# Minibinder replacements against small nuclear ribonucleoprotein E

The target is small nuclear ribonucleoprotein E.

Target sequence: MSSKVQKIMVQPINLIFRYLQNKSRVQIWLFDKTDLRIEGQIIGFDEFMNLVLESAEEVDVKNNTRVKVGRLLLKGDNITLIQGVEQ

Starting minibinder: NKFLEFFKKRGYKLSDERKERVAETIEELFYDLGYSVEELVEQLSFLFLVYGVDIQEFVDFVRKLQ

The predicted pose of the binder on its target:
């Protein structure tokens, strides 16, 4: 069985559950602001992909600075993409 | 932008503004940063989970561009 085919067929919802299960930090690109990203641990989500993030930081990509914001709710309709990050 | 045409033709639940932003982002990832279709599917989970974009249709479309 080809691992390439299995990777293509991996369901996005299983990836989100893996982030929750492993307590992985993710970096989220925003729809409204391309120079700002949110990084944090996914601790919850709903069917609209509204995310609750723990230990979250606002990442200013242009200036490479970070501001801690703690726990926040990120509205799913403001999310462009989600990247796993190495801790 | 061929990704914008993809979203417009298929009538997904994306607003026109989101279609444009997502298409611009995908074009940057695919052509400028060299993302594979697997990487696009992985990182753009919101298209498939929230907006109902068909994973197989998207994969087939991207593969035709290669």
């Amino acid at each position: 069985m080809s691992s390439k085919v299995q990777k293509i067929m991996v369901q996005p919802i299983n990836l989100i559950f893996r982030y929750l299960q492993n307590k992985s930090r993710v970096q989220i690109w925003l729809f409204d602001k391309t120079d700002l990203r949110i990084e944090g641990q996914i601790i919850g989500f709903d069917e609209f992909m509204n995310l609750v993030l723990e230990s979250a930081e606002e990442v200013d990509v242009k200036n490479n600075t970070r501001v801690k914001v703690g726990r926040l709710l990120l509205k799913g309709d403001n999310i462009t993409l989600i990247q796993g990050v190495e801790q | 932008n061929k990704f914008l045409e993809f979203f417009k033709k298929r009538g997904y639940k994306l607003s026109d503004e989101r279609k444009e932003r997502v298409a611009e982002t995908i074009e940057e990832l695919f052509y400028d940063l060299g993302y594979s279709v697997e990487e696009l599917v992985e990182q753009l989970s919101f298209l498939f989970l929230v907006y109902g974009v068909d994973i197989q249709e998207f994969v087939d479309f991207v593969r035709k561009l290669q």

All structures and binding effects described here are computed predictions that only experiments could confirm.

## Q43R

Q43R, in the binder's third helix, is predicted to stabilize the complex and becomes the running best. Both residues pair with target I82 through a backbone hydrogen bond. Arginine gives up glutamine's hydrogen bond to target Q83 but lies along more of the strand, from L81 to Q83. That broader contact may explain the gain, although binder F46 and E38 also shift their contacts.

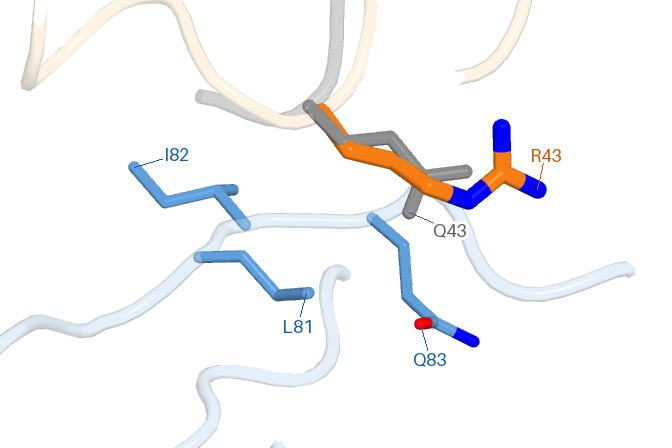
Q43R beside target L81, I82 and Q83, with the old side chain in gray, the new one in orange and target residues in blue. Here and below, any dashes link polar atoms that lie close in one sampled model; the text goes by what most predictions agree on, which may be fewer bonds.

## E17Q/R21V/S45T

Together, E17Q/R21V/S45T are predicted to destabilize the complex and are not kept. In the second helix, binder R21 hydrogen-bonds to the backbone of target L30 and F31 and touches F31 and T34, whereas valine retains only the F31 contact. Binder position 17 stays against F31, and position 45 trades target I16 for P12 and L15. Losing arginine's reach is a plausible cost, but the design does not isolate it.

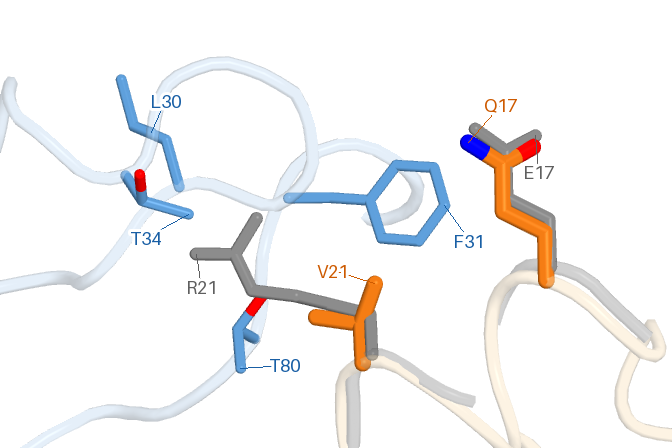
R21V and E17Q with target L30, F31, T34 and T80.

## R18I

The prediction for R18I is a less stable complex, so arginine stays. From the second helix, binder R18 rests against target F31 and D77 and hydrogen-bonds to the backbone of D77 and I79. Isoleucine still meets F31, but its side chain cannot donate hydrogen bonds, which probably accounts for the setback.

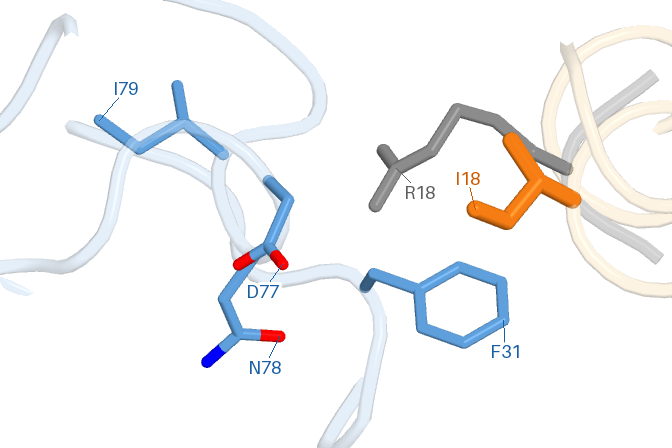
R18I with target F31, D77, N78 and I79.

## L29M/F48E/Q56L

L29M/F48E/Q56L is predicted to destabilize the complex greatly and is dropped. Beforehand, binder F48 sits against target P12, while binder L29 only grazes target W29 and L81, and binder Q56 grazes target M9. The new design cannot be placed reliably on the target. Exchanging an aromatic ring for a charge beside the nonpolar P12 is a likely problem, though any of the replacements could contribute.

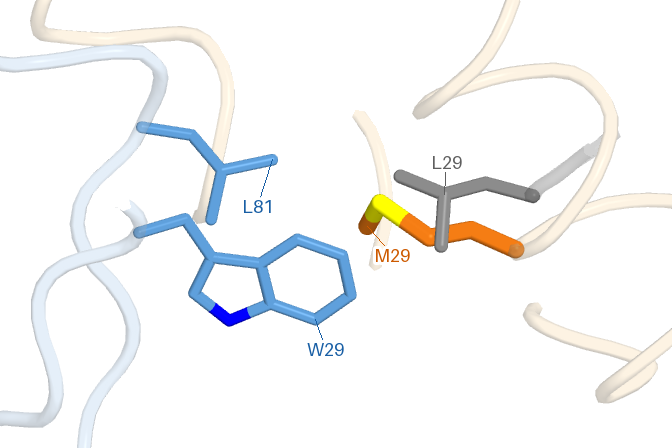
L29M with target W29 and L81.

## E42L

A large destabilization is predicted for E42L, and the running best stands. Binder E42, in the third helix, forms a salt bridge with target K4 and touches I8. With leucine, the binding arrangement is too uncertain to interpret. A neutral side chain cannot pair with lysine's charge, which suggests that the salt bridge matters in this design.

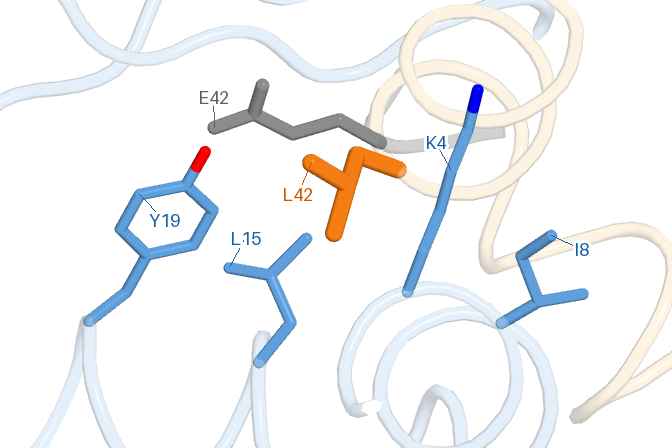
E42L with target K4, I8, L15 and Y19.

## V59D

V59D, in the binder's fourth helix, is predicted to destabilize the complex and is set aside. Valine makes a nonpolar contact with target M9, while the aspartate design yields no dependable model of the complex. Shielding a carboxylate from water beside methionine would be costly, which may explain the result.

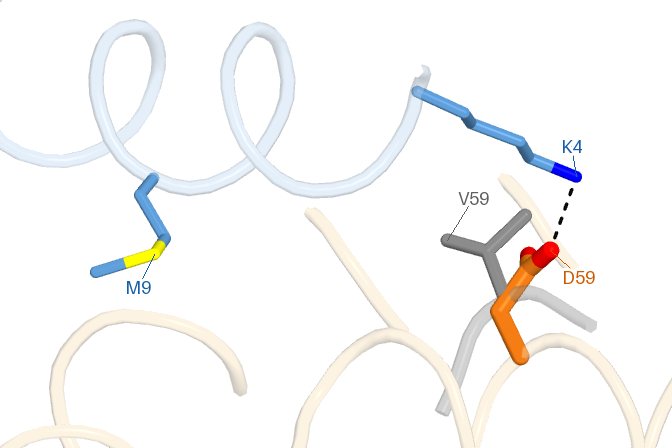
V59D with target K4 and M9.

## R18V

With R18V, the complex is predicted to be much less stable, so the running best still carries only Q43R. Where this binder would sit is unclear. Like isoleucine, valine cannot reproduce arginine's hydrogen bonds to the backbone of target D77 and I79, so both designs point to a need for a long hydrogen-bond donor here.

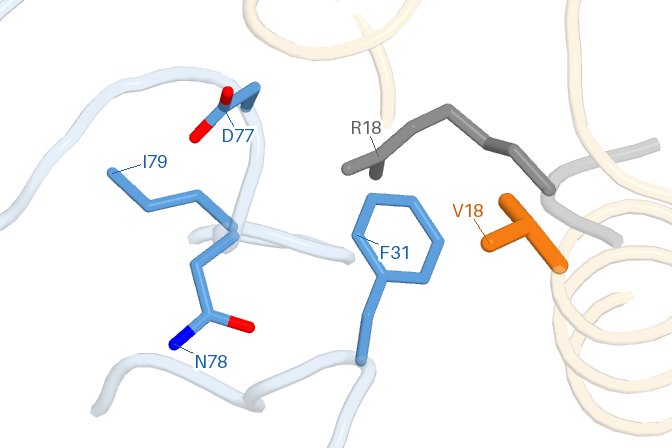
R18V with target F31, D77, N78 and I79.

## R18K

R18K is predicted to stabilize the complex greatly and joins Q43R in the running best. Lysine keeps the contact with target F31 and the hydrogen bond to the D77 backbone, but loses the bond to I79. Elsewhere, binder V22 now meets target F31 and T80, and binder R43 gains a hydrogen bond to target Q83.

Unlike isoleucine and valine, lysine preserves a positively charged donor suited to a backbone carbonyl. Its slimmer tip may let the neighbors settle better than arginine does, although the contacts do not fully explain so large a gain.

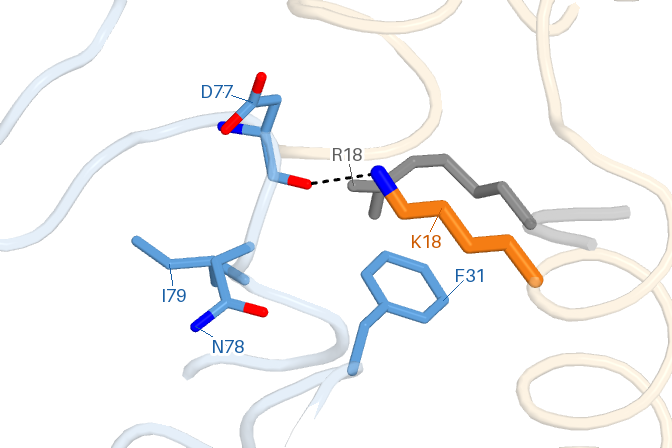
R18K with target F31, D77, N78 and I79.

## L29F/V41I/R63H

The design with L29F/V41I/R63H is predicted to destabilize the complex sharply and goes no further. Binder F29 lies against target W29 and L81, where leucine only brushes L81. Binder position 41, however, goes from firm contact with target I8 to glancing contact with I8 and V10, and neither residue at binder position 63 engages the target consistently. The bulkier side chains may disturb the fit, but the responsible replacement cannot be identified.

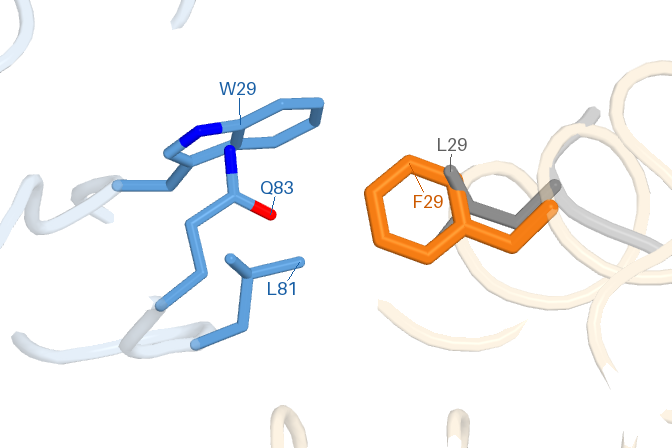
L29F with target W29, L81 and Q83.

## T25I/I55Q/Q56V

T25I/I55Q/Q56V is predicted to stabilize the complex, and all three replacements carry forward. Binder I25 keeps threonine's contact with target W29 and adds T80. In the fourth helix, binder Q55 stays on target M9, exchanges P12 for V10 and hydrogen-bonds to the V10 backbone, which isoleucine's side chain cannot do. Binder V56 touches target M1 as well as M9. Both the added nonpolar contact and the new hydrogen bond could help, so the credit belongs to the set.

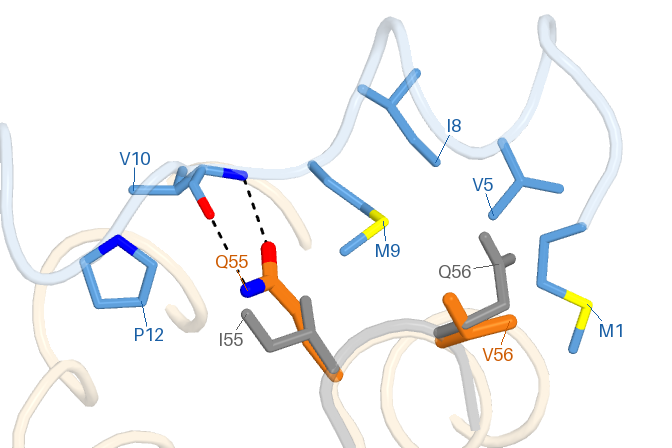
I55Q and Q56V with target M1, V5, I8, M9, V10 and P12.

## K8E

K8E leaves predicted stability essentially unchanged and is not adopted. Neither lysine nor glutamate at this position in the binder's first helix has a lasting contact with the target. That probably explains why the charge reversal is tolerated, even though some contacts elsewhere lapse.

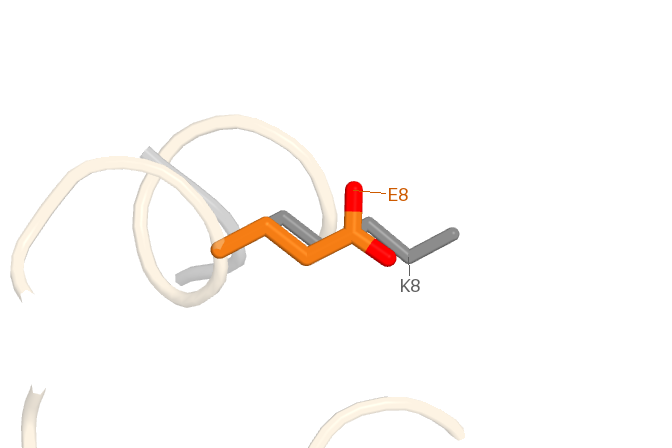
K8E, with no target residue near enough to be drawn.

## R43V

R43V is predicted to destabilize the complex, so the running best keeps arginine. Valine preserves the backbone pairing with target I82 and the contacts with L81 and Q83, but loses the side-chain hydrogen bond to Q83. Binder Y35 picks up a bond to Q83, while binder V50 loses touch with target G76 and D77. A long, polar side chain appears to suit this strand better than a short, branched one.

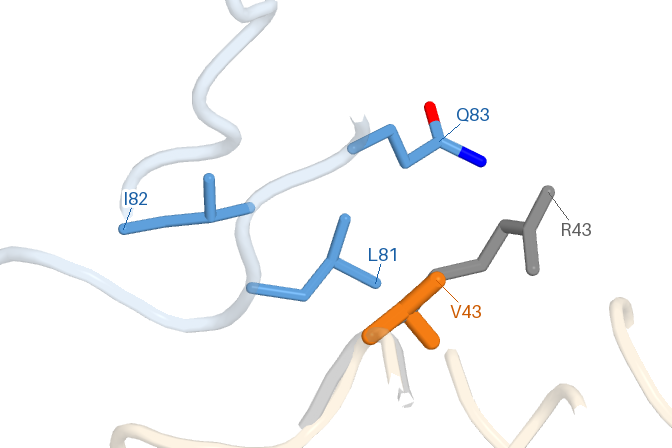
R43V with target L81, I82 and Q83.

## L44V

Shortening a third-helix side chain through L44V lowers the predicted stability of the complex, and leucine stays. Both residues only skim target T80, so direct contacts do not explain the result. Contacts lapse elsewhere, including that of binder R43 against target Q83, and valine's weaker preference for helices may play a part.

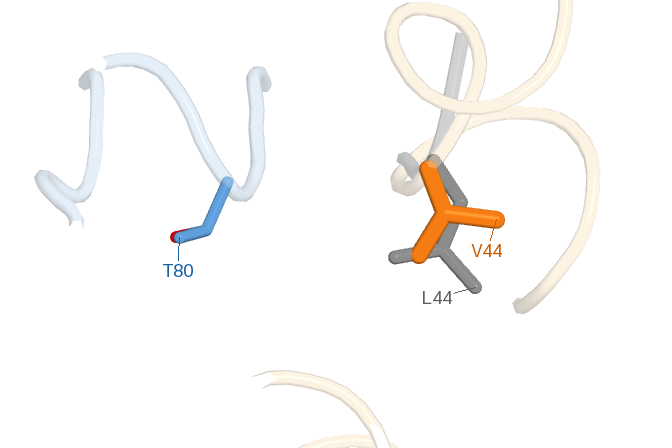
L44V with target T80.

## Y51H

Y51H is predicted to stabilize the complex and enters the running best. In the binder's third helix, both rings rest against target F31 and D77. Histidine lacks tyrosine's hydrogen bond to the D77 backbone and adds no new contact. The smaller ring may fit more easily, but the contacts offer no clear reason for the gain.

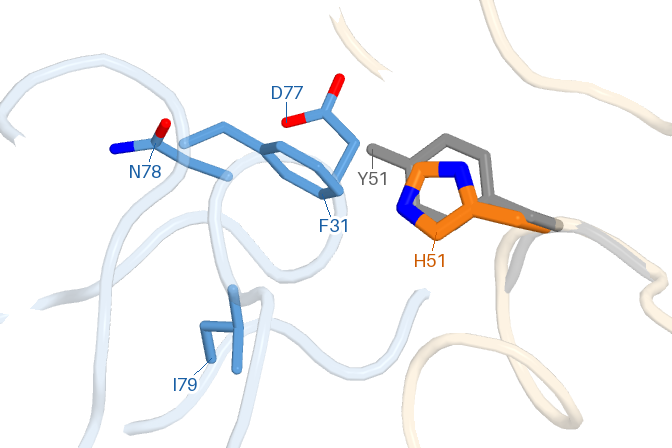
Y51H with target F31, D77, N78 and I79.

## K18D/I25V/E38R

Combining K18D/I25V/E38R is predicted to destabilize the complex severely, and none is retained. Binder D18 touches target F31 but loses the hydrogen bond to the D77 backbone. Binder V25 keeps target W29 but not T80, and binder R38 exchanges glutamate's contact with target I8 for a faint one with V10. A negative charge near D77 fits poorly with the earlier results at binder position 18, though all three losses may count.

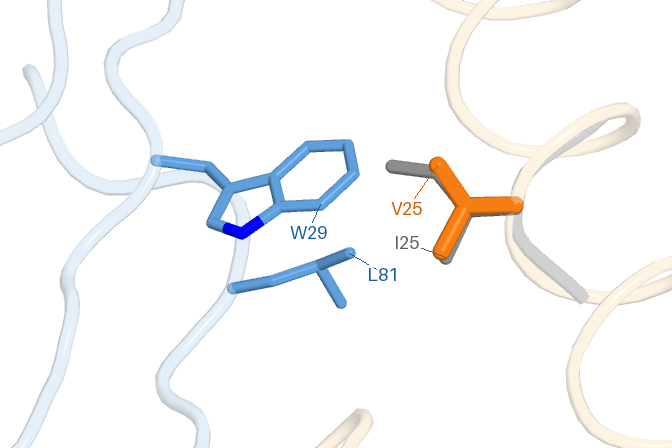
I25V with target W29 and L81, with the old binder overlaid on the new pose.

## R21K

Predicted stability holds about level with R21K, so the running best is unchanged. Binder R21 touches target F31 and T34, while lysine keeps F31, loses T34 and hydrogen-bonds to the F31 backbone. These changes may offset each other, leaving either long, basic residue suitable.

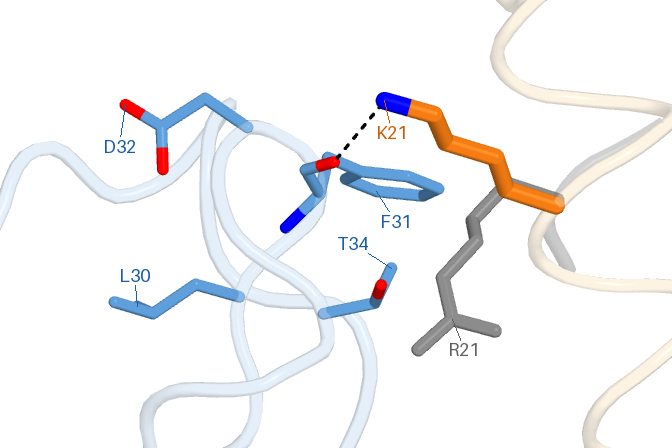
R21K with target L30, F31, D32 and T34.

## I25L

I25L is predicted neither to stabilize nor to destabilize the complex appreciably, and isoleucine remains. Leucine keeps the contact with target W29 and reaches L81 in place of T80. This patch of strands seems to accept either shape of a similarly sized nonpolar side chain.

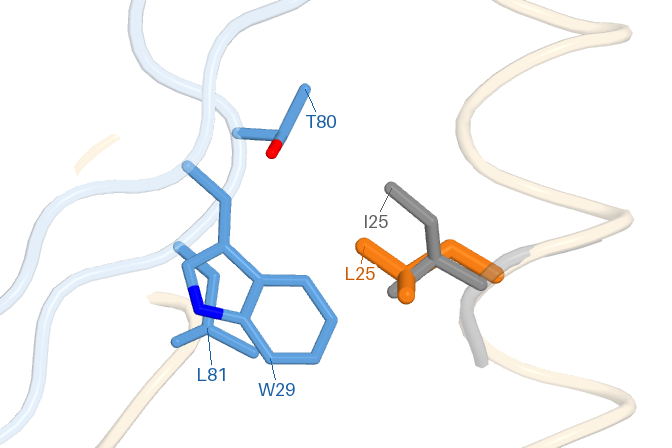
I25L with target W29, T80 and L81.

## L44F

L44F makes little difference to predicted stability and is not carried forward. Phenylalanine settles against target T80 and L81, where leucine hardly reaches T80. Meanwhile, binder I25, V41 and S45 lose contact with target T80, V10 and P12, respectively, which may cancel the local gain.

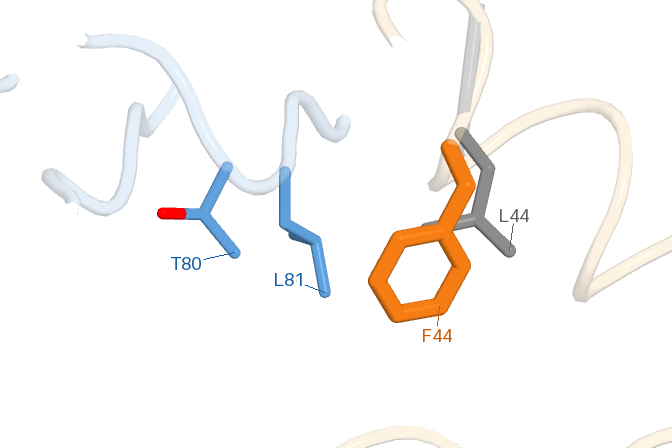
L44F with target T80 and L81.

## E20R

The predicted effect of E20R is neutral, and glutamate stays. Although this position lies in the binder's second helix among interface residues, neither side chain holds a contact with the target, which probably explains why its charge matters little.

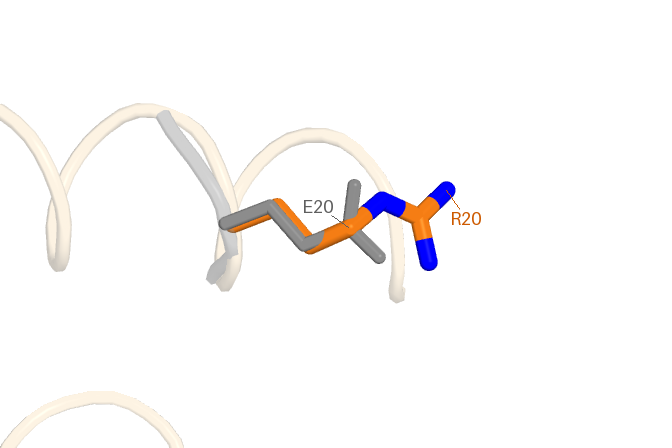
E20R, with no target residue near enough to be drawn.

## The best design and what the target favors

The best design overall carries R18K/T25I/Q43R/Y51H/I55Q/Q56V. It is predicted to form a far more stable complex than the starting minibinder, and its interface is modelled with confidence.

Final sequence: NKFLEFFKKRGYKLSDEKKERVAEIIEELFYDLGYSVEELVERLSFLFLVHGVDQVEFVDFVRKLQ

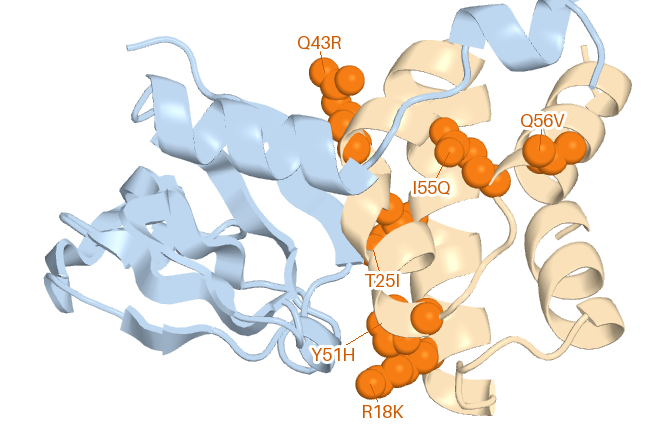
The whole final complex, with the target in pale blue, the binder in pale orange and side chains that differ from the start as orange spheres.

The predictions favor a nonpolar center on the binder's third helix. Binder F46, L49 and V50 gather around target M49, with F46 also reaching I16, L51, I79 and I82, while binder S45, F48 and L49 cover target P12. Support for this center comes mainly from the modelled contacts, since none of these positions is replaced alone. On the same helix, arginine is preferred at position 43, along target L81 to Q83, and histidine at 51, beside target F31 and D77.

On the binder's second helix, the clearest predicted preference is lysine at 18, bonding to the target D77 backbone. Binder position 21 accepts arginine or lysine against target F31, and position 25 accepts isoleucine or leucine against target W29. On the fourth helix, binder Q55 and V56, favored together with I25, join V59 in meeting the target's N-terminal stretch through nonpolar contacts and a hydrogen bond to its backbone.

The predictions argue against branched nonpolar residues at binder position 18, leucine in place of E42, valine at 43 or 44, and aspartate at 59. Acidic residues at 18 and 48 are also suspect, though they appear only in combined designs. Binder positions 8 and 20 tolerate charge reversal, making them the best-supported places to adjust surface charge without changing predicted binding.